Fitting a helical minibinder to a Cryobacterium phage tail protein

This site on a phage tail protein from Cryobacterium posed a mixed chemical problem. A binder had to cover aromatic rings and a helical stretch of small nonpolar residues, while accommodating charged and polar side chains nearby.

Target sequence: MTLPAIIGAQAFDQAFWLKAANQTVRSYCGWHVAPIITESITLDGNGSKTLLLPSKRVTDVVSVLNDGIDVTATVRKSEKGMLELTRGCWSDELGAIEVTFTHGYEAADDVAGVIAALVSRAASSPAGIAAQAVGPANVKYATGPGGVPLSIPLMAGEMLTLDAYRI

Starting binder, 74 residues: SMEEDEKRLRRLEIILLYLKMMLEQNQEEMRRVRRENGSRVRLEELMEIHDDIIEFIKRVKRQIREVKERMRRQ

In silico complex, binder last:
């Protein structure tokens, strides 16, 4: 009698590990990364002329509200996610800034390779991944903000690849 | 056999511990995203994973109960 797989080799397990791998990459990098999306976010005002979006690749800024006021026409942007007001300053109030913007990489083959490796390891040996994550060796893997272990442990080479995308 | 059941129980308990760690990390990431930018796209992704982890935990707990019951009858 063979032991059944701990998490199973079921279709649900594959879809789960894909989502967990995407989340692991995004948590490590600190932002969405890929694919290109348009989304709205809320930022605290900083009282300055410049504001950083949580992105390394911004392709469009669709709308910007500064303390409820539409300032889209007076914003200059950089691809690296810096927004600058040509008139006045950003509000200094918490939650005062709403930005709708398009960002991310259309494709990141190296990141996709990391995701594929994570999924392959997790789906092939869920007990092995679990043991690495909960065992003494988990201090060898990258952690997210605040030191909490990532959903799937990353190998050093994988972290090196993702560092190019990390904010 | 009892030996097979004992090995399976130990593996299931390791997986349960790992799933609880994943849940904690996911919850912390949701708090970070809410605090920093409130991205709905990101929060929806994290919530879907959160719900999946909860479901996995329920399944693993059920399997642990089944193994323990089988061992009790032996």
């Amino acid at each position: 009698m063979t032991l059944p797989a701990i998490i199973g080799a079921q279709a649900f397990d594959q879809a789960f590990w894909l989502k967990a791998a995407n989340q692991t990459v995004r948590s490590y990098c600190g932002w969405h990364v890929a694919p290109i999306i348009t989304e709205s976010i809320t930022l605290d005002g900083n009282g300055s002329k410049t504001l950083l979006l949580p992105s390394k690749r911004v392709t469009d800024v669709v709308s910007v509200l500064n303390d409820g006021i539409d300032v889209t026409a007076t914003v200059r942007k950089s691809e690296k996610g810096m927004l600058e007001l040509t008139r006045g300053c950003w509000s200094d109030e918490l939650g005062a800034i709403e930005v709708t913007f398009t960002h991310g990489y259309e494709a990141a083959d190296d990141v996709a390779g990391v995701i594929a490796a994570l999924v392959s390891r997790a789906a092939s040996s869920p007990a092995g991944i679990a043991a690495q994550a909960v065992g003494p060796a988990n201090v060898k893997y990258a952690t997210g903000p605040g030191g909490v272990p990532l959903s799937i442990p990353l190998m050093a080479g994988e972290m090196l690849t993702l560092d190019a995308y990390r904010i | 056999s009892m030996e097979e059941d004992e090995k399976r129980l130990r593996r299931l308990e390791i997986i349960l511990l790992y799933l609880k760690m994943m849940l904690e990390q996911n919850q912390e990431e949701m708090r970070r995203v809410r605090r920093e930018n409130g991205s709905r796209v990101r929060l929806e992704e994290l919530m879907e994973i959160h719900d999946d982890i909860i479901e996995f935990i329920k399944r693993v707990k059920r399997q642990i109960r089944e193994v323990k019951e089988r061992m009790r009858r032996q």

All structures and outcomes came from computing and comparing model complexes, and none was measured. The binder met the target mainly through two helices. Each candidate carried two replacements and was judged against the current lead, initially the starting design.

1. Given Asn37Tyr and Arg42Asp, the binder was predicted to bind far worse. Binder Asn37, late in the first helix, had touched target Ile41 and shared a backbone hydrogen bond with target Thr42. Binder Arg42, in the second helix, had rested against target Arg26. No reliable pose emerged, so neither replacement could be singled out.

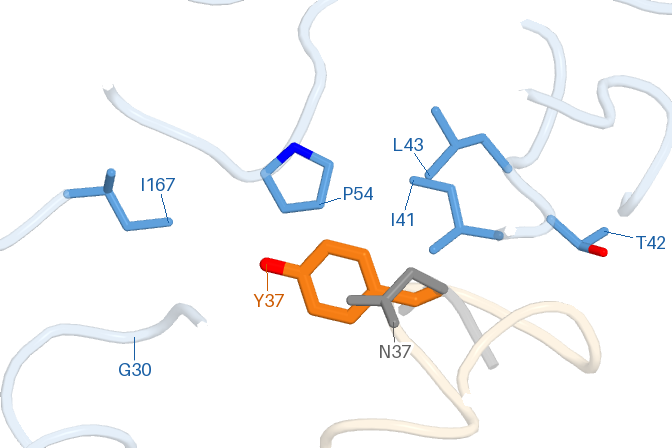
Asn37Tyr overlaid on the earlier pose near target Ile41, Thr42 and Pro54, with the old side chain gray, the new one orange and target residues blue. Each close-up shows one of several predicted models, with close polar atoms joined by dashes; only those that persist from model to model count as bonds in the text.

2. Glu28Asn with Arg42Asp strongly disfavored predicted binding. Binder Glu28, in the first helix, had only grazed target Val148. The complex could not be modelled with confidence, but suspicion fell on the repeated Arg42Asp: aspartate might complement target Arg26 in charge, yet lacks arginine's long packing surface.

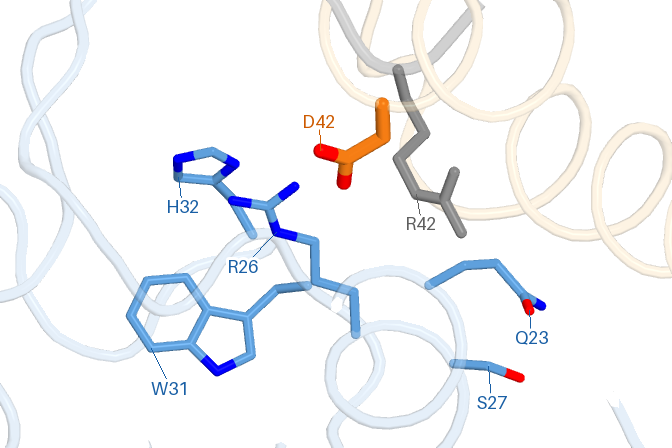
Arg42Asp beside target Gln23, Arg26 and Ser27.

3. Predicted affinity after Asn37Tyr and Ser39Asp stood far below that of the current lead. Binder Ser39, in the connecting loop, had hydrogen-bonded to target Glu39. Aspartate there might repel that carboxylate, although no dependable pose was available to support the idea.

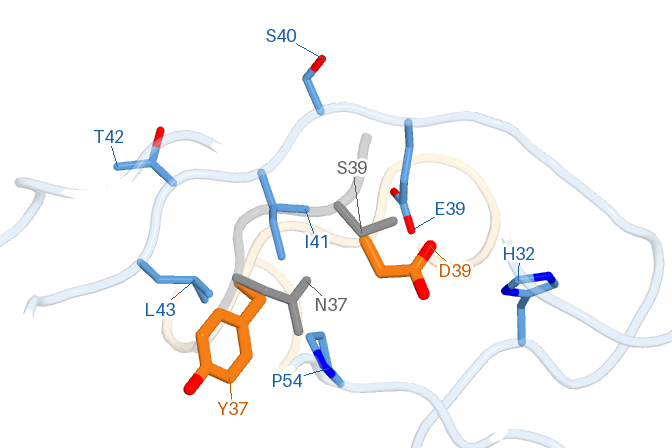
Asn37Tyr and Ser39Asp near target Glu39, Ile41 and Thr42.

4. The Asn37Tyr and Leu46Asn candidate's computed affinity decreased sharply. Binder Leu46, in the second helix, had lain against target Gln23, and the new arrangement was uncertain. All three candidates containing Asn37Tyr had fared badly, suggesting that a bulky ring suited the target's strand poorly, though it was never tried alone.

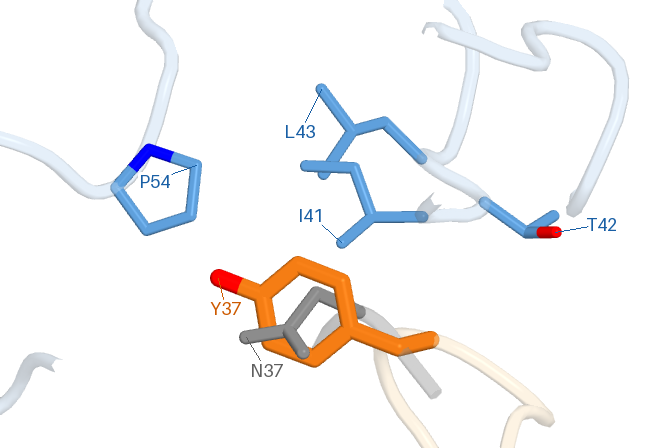
Asn37Tyr overlaid on the earlier pose beside target Ile41, Thr42 and Leu43.

5. Applied to the current lead, Glu45Arg and Phe56Leu strongly disfavored modelled binding. On the binder's second helix, Glu45 had formed a salt bridge with target Arg26, while Phe56 had covered target Phe12, Asp13 and Phe16. Charge repulsion or loss of the ring could have been responsible, and no trustworthy pose distinguished them.

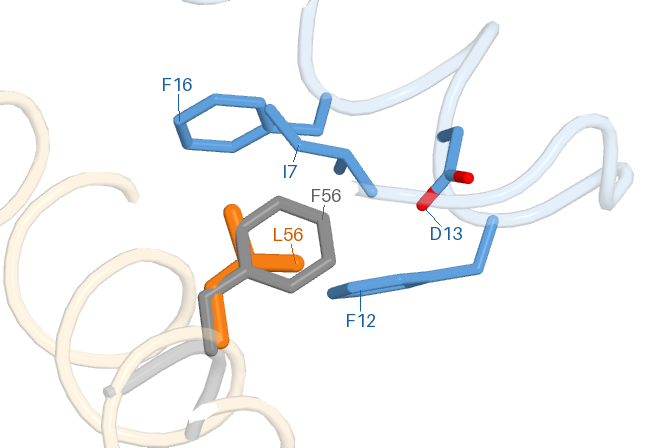
Phe56Leu overlaid on the earlier pose near target Phe12, Asp13 and Phe16.

6. The binder bearing Ile14Leu and Arg40Lys outperformed the current lead in predicted binding. In the first helix, binder Ile14 had contacted target Ala130, and leucine, branching farther from the backbone, reached target Ala131 too. In the second, binder Arg40 had brushed target Ser40, whereas lysine found no steady partner. Both replacements were carried forward, their contributions unresolved.

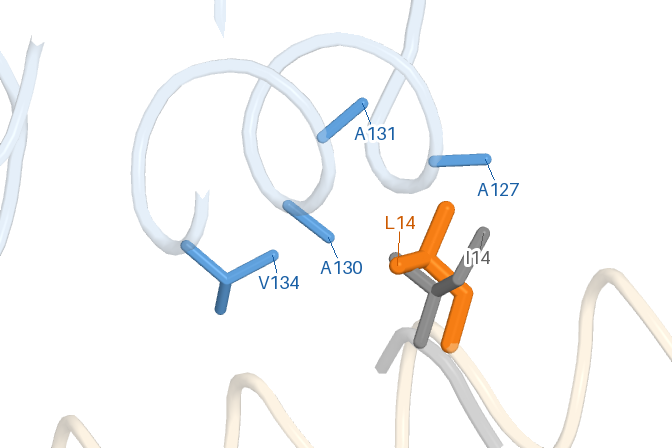
Ile14Leu beside target Ala130 and Ala131.

7. With Glu36Pro and Phe56Tyr, the binder was expected to bind worse. Binder position 36 traded glancing contacts with target Thr42 and Leu43 for packing against target Asp44. Binder Tyr56 kept target Phe16, exchanged target Ala11 for Phe12 and hydrogen-bonded to the backbone of target Asp13. Contacts with target Ile41 and Ile7 disappeared elsewhere. Proline may have distorted the end of the first helix.

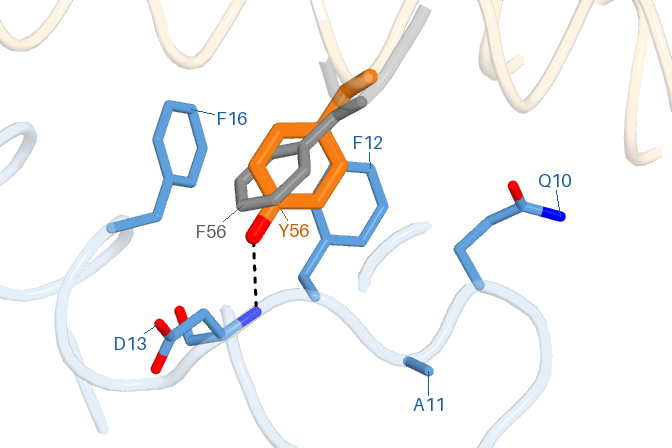
Phe56Tyr among target Phe12, Asp13 and Phe16.

8. Leu14Val and Leu17Phe, both in the first helix, heavily disfavored computed binding. The shorter valine kept target Ala130 but lost Ala131. Phenylalanine touched target Val134 as leucine had, while binder Met21 lost its hold on that residue. Shrinking one side chain and enlarging its neighbor probably spoiled the fit against these small residues.

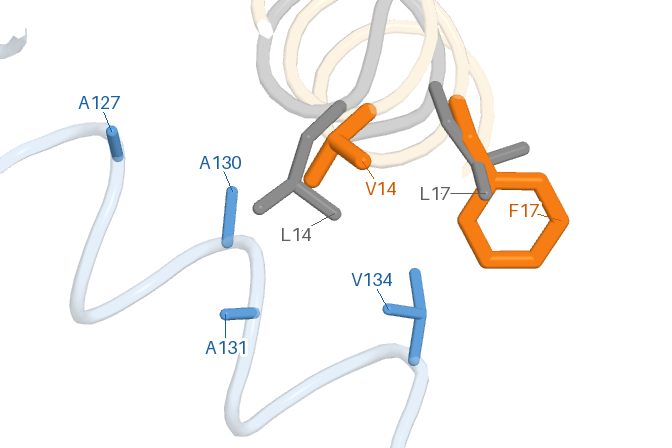
Leu14Val and Leu17Phe facing target Ala130, Ala131 and Val134.

9. Modelled affinity after Glu29Asp and Glu45Asp stood below that of the current lead. Binder Asp29, in the first helix, retained the hydrogen bond to target Ser27, and binder Asp45 the salt bridge to target Arg26. However, they no longer packed against target Val148 and Gln23, respectively. That lost surface may have outweighed a new hydrogen bond from binder Gln25 to target Ser151.

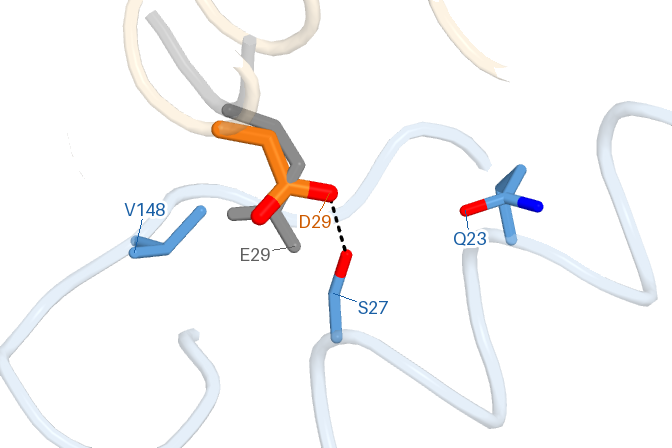
Glu29Asp near target Ser27 and Val148.

10. The Glu48Gly and Ile49Val candidate's predicted affinity was roughly maintained. In the second helix, glycine gave up packing and a salt bridge with target Lys19, while valine kept that lysine but lost target Gln23. Binder Met22 gained contact with target Ser151. The lost interactions seemed dispensable or compensated, and the current lead stayed.

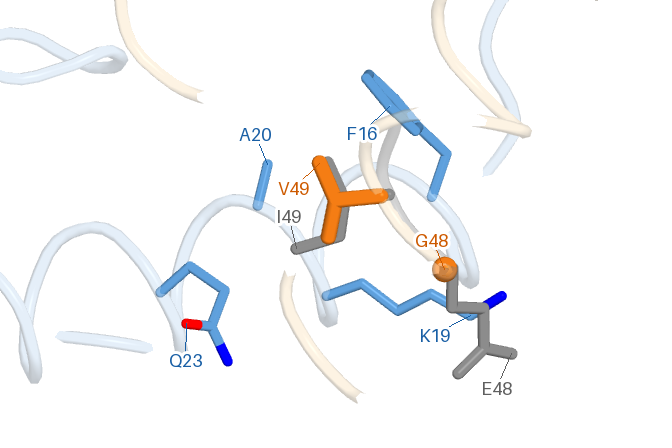
Glu48Gly and Ile49Val beside target Lys19 and Gln23.

11. Applied to the current lead, Arg11His and Glu45Asp were about neutral for computed binding. Binder Arg11, in the first helix, had leaned on target Ala127, whereas histidine only skimmed target Ile7. Binder Asp45 again kept its salt bridge and lost target Gln23, to which binder Arg42 now hydrogen-bonded. Neither replacement was kept, but the result pointed tentatively to Glu29Asp as the liability in candidate 9.

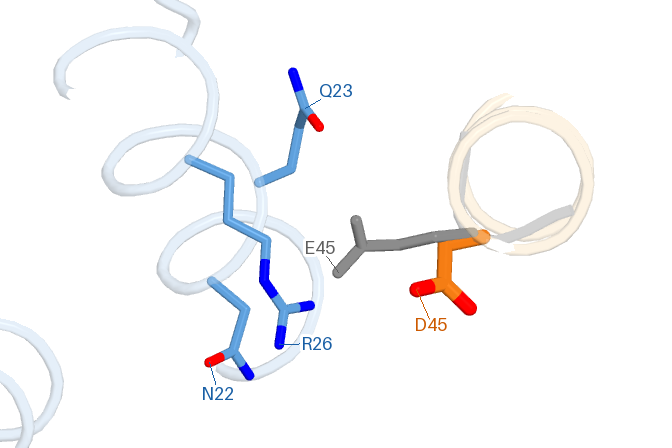
Glu45Asp near target Gln23 and Arg26.

12. The binder bearing Arg8Val and Tyr18Phe underperformed the current lead in predicted binding. Position 8 of its first helix made no lasting target contact either way. Binder Phe18 preserved the ring's packing against target Trp17, Ile129, Ala130 and Ala133, but lost the hydrogen bond to the backbone of target Ser151. The missing hydroxyl was the likelier cause.

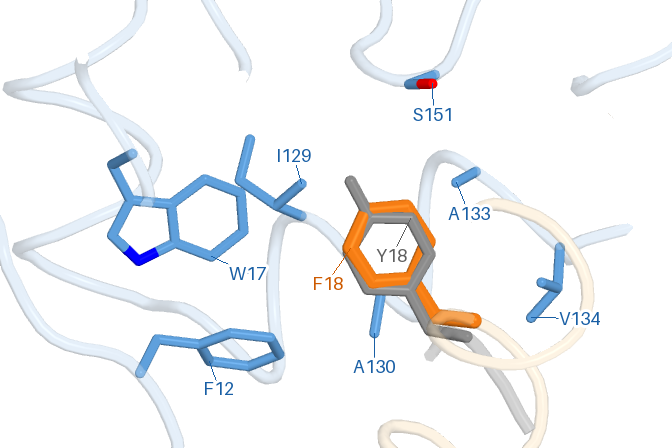
Tyr18Phe among target Trp17, Ile129, Ala133 and Ser151.

13. Given Gln25Ile and Phe56Val, the binder was predicted to bind far worse. Binder Gln25, in the first helix, had touched target Pro149 and hydrogen-bonded to the backbone of target Leu150, while binder Phe56 had met target Ala11 and Phe16. No credible pose remained. Losing an amide and a ring could have mattered, as could introducing two beta-branched residues into helices.

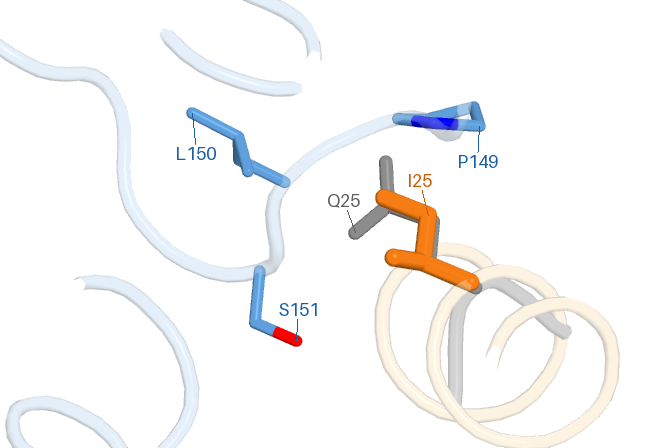
Gln25Ile overlaid on the earlier pose beside target Pro149, Leu150 and Ser151.

14. Leu17Glu together with Ile49Phe favored modelled binding. Binder Glu17 still lay against target Val134. Binder Phe49 retained target Lys19 and Gln23 and added target Phe16 and Ala20, plausibly filling space that isoleucine had left open. Binder Leu19, Met22 and Arg42 also gained contacts, although binder Asn37 let go of target Ile41 and Thr42. Both replacements entered the current lead.

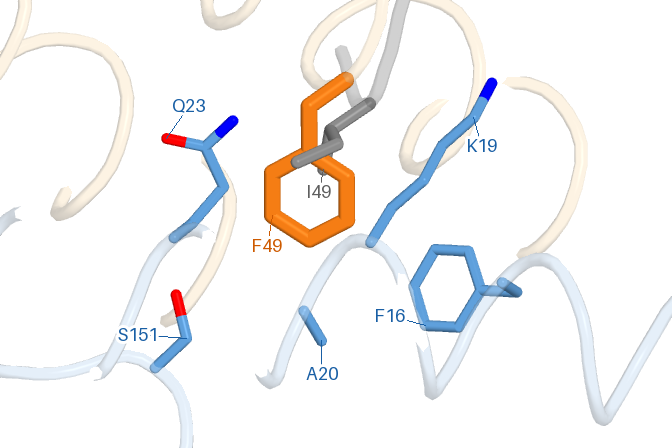
Ile49Phe against target Phe16, Lys19, Ala20 and Gln23.

15. Computed affinity after Tyr18Lys and Ile53Leu fell far below that of the current lead. Binder Lys18 kept target Ile129 and the hydrogen bond to target Ser151, but lost target Trp17, Ala130 and Ala133. Binder position 53, in the second helix, still touched target Phe16. The pose shifted, moving binder Leu14 off target Ala130 and Ala131. Apparently the hydrogen bond could not compensate for the missing ring.

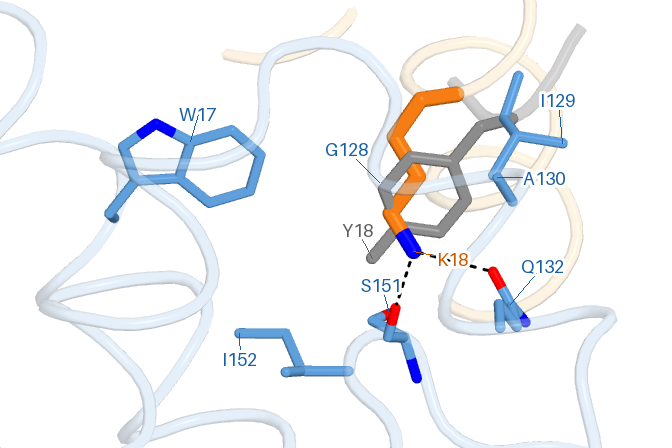
Tyr18Lys near target Trp17, Ile129 and Ser151.

16. The Glu45Lys and Leu46Ile candidate's expected affinity was essentially maintained. Both new side chains merely grazed target Gln23. The salt bridge to target Arg26 vanished, as did hydrogen bonds from binder Arg42 to target Gln23 and Ser27. The contacts did not explain this tolerance, which made charge reversal a weaker explanation for candidate 5. The current lead was retained.

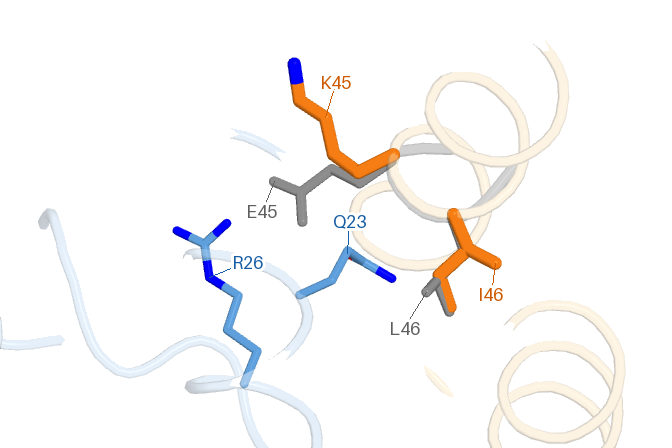
Glu45Lys and Leu46Ile beside target Gln23 and Arg26.

17. Applied to the current lead, Leu14Ile and Gln25Asn were roughly neutral for predicted binding. Binder Ile14 lost target Ala131 but kept target Ala130 and Val134. Binder Asn25 stayed against target Pro149 and added a hydrogen bond to the backbone of target Leu150. Either these effects cancelled or leucine's advantage was small here. Neither replacement was adopted.

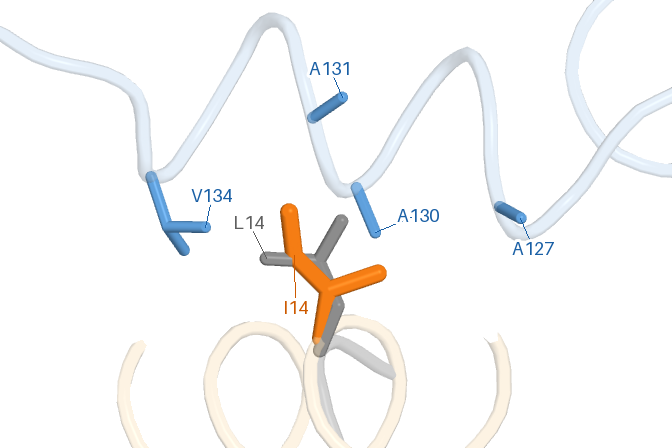
Leu14Ile facing target Ala130, Ala131 and Val134.

18. The binder bearing Glu17Met and Met22Asn underperformed the current lead in modelled binding. Binder position 17 remained against target Val134. Binder Met22, in the first helix, had spanned target Phe16, Trp17 and Ser151, whereas asparagine reached only the serine. Its new hydrogen bond there probably did not repay the lost packing against two aromatic rings.

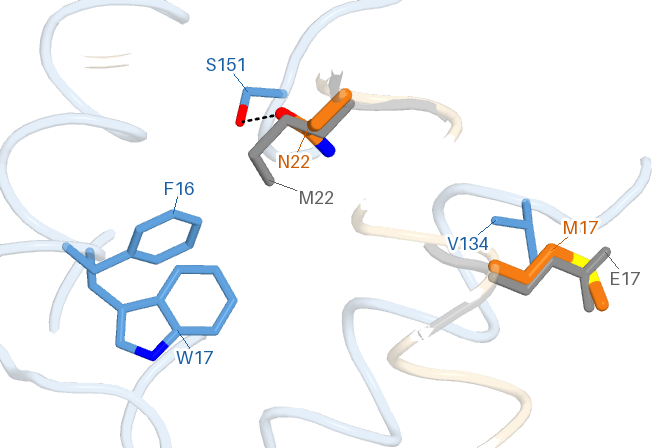
Glu17Met and Met22Asn near target Phe16, Trp17, Val134 and Ser151.

The best design was candidate 14, which carried Ile14Leu, Leu17Glu, Arg40Lys and Ile49Phe. It was predicted to bind far better than the starting design, with a confidently modelled interface.

Final binder sequence: SMEEDEKRLRRLELILEYLKMMLEQNQEEMRRVRRENGSKVRLEELMEFHDDIIEFIKRVKRQIREVKERMRRQ

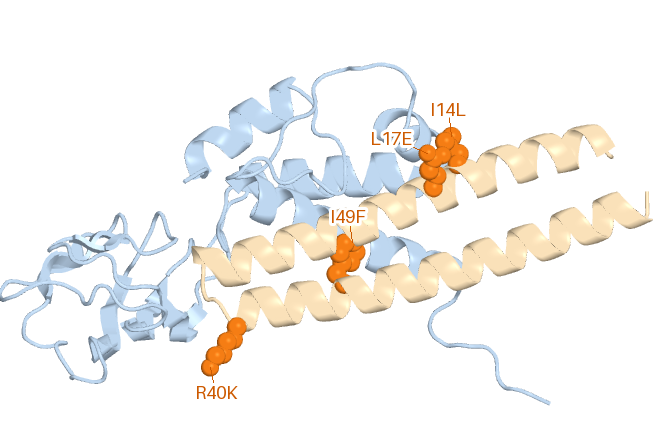
The final complex, with the target pale blue, the binder pale orange and side chains that differ from the start as orange spheres.

Overall, the predictions favored broad nonpolar coverage of target Phe16 and Trp17, supplied by binder Met22 and aromatic rings at binder positions 18, 49 and 56. Tyrosine suited position 18, apparently because it combined packing with a hydrogen bond to the target backbone. They also favored leucine or isoleucine at binder position 14 against target Ala130, and retaining binder Glu29, Ser39, Arg42 and an amide at position 25. Salt bridges from binder positions 45 and 48 looked less important. Because replacements came in pairs, individual preferences remained inferences, but the predictions argued against tyrosine at binder position 37, aspartate at 42, valine at 14 alongside phenylalanine at 17, a short polar residue at 22, and loss of the ring at 18 or 56.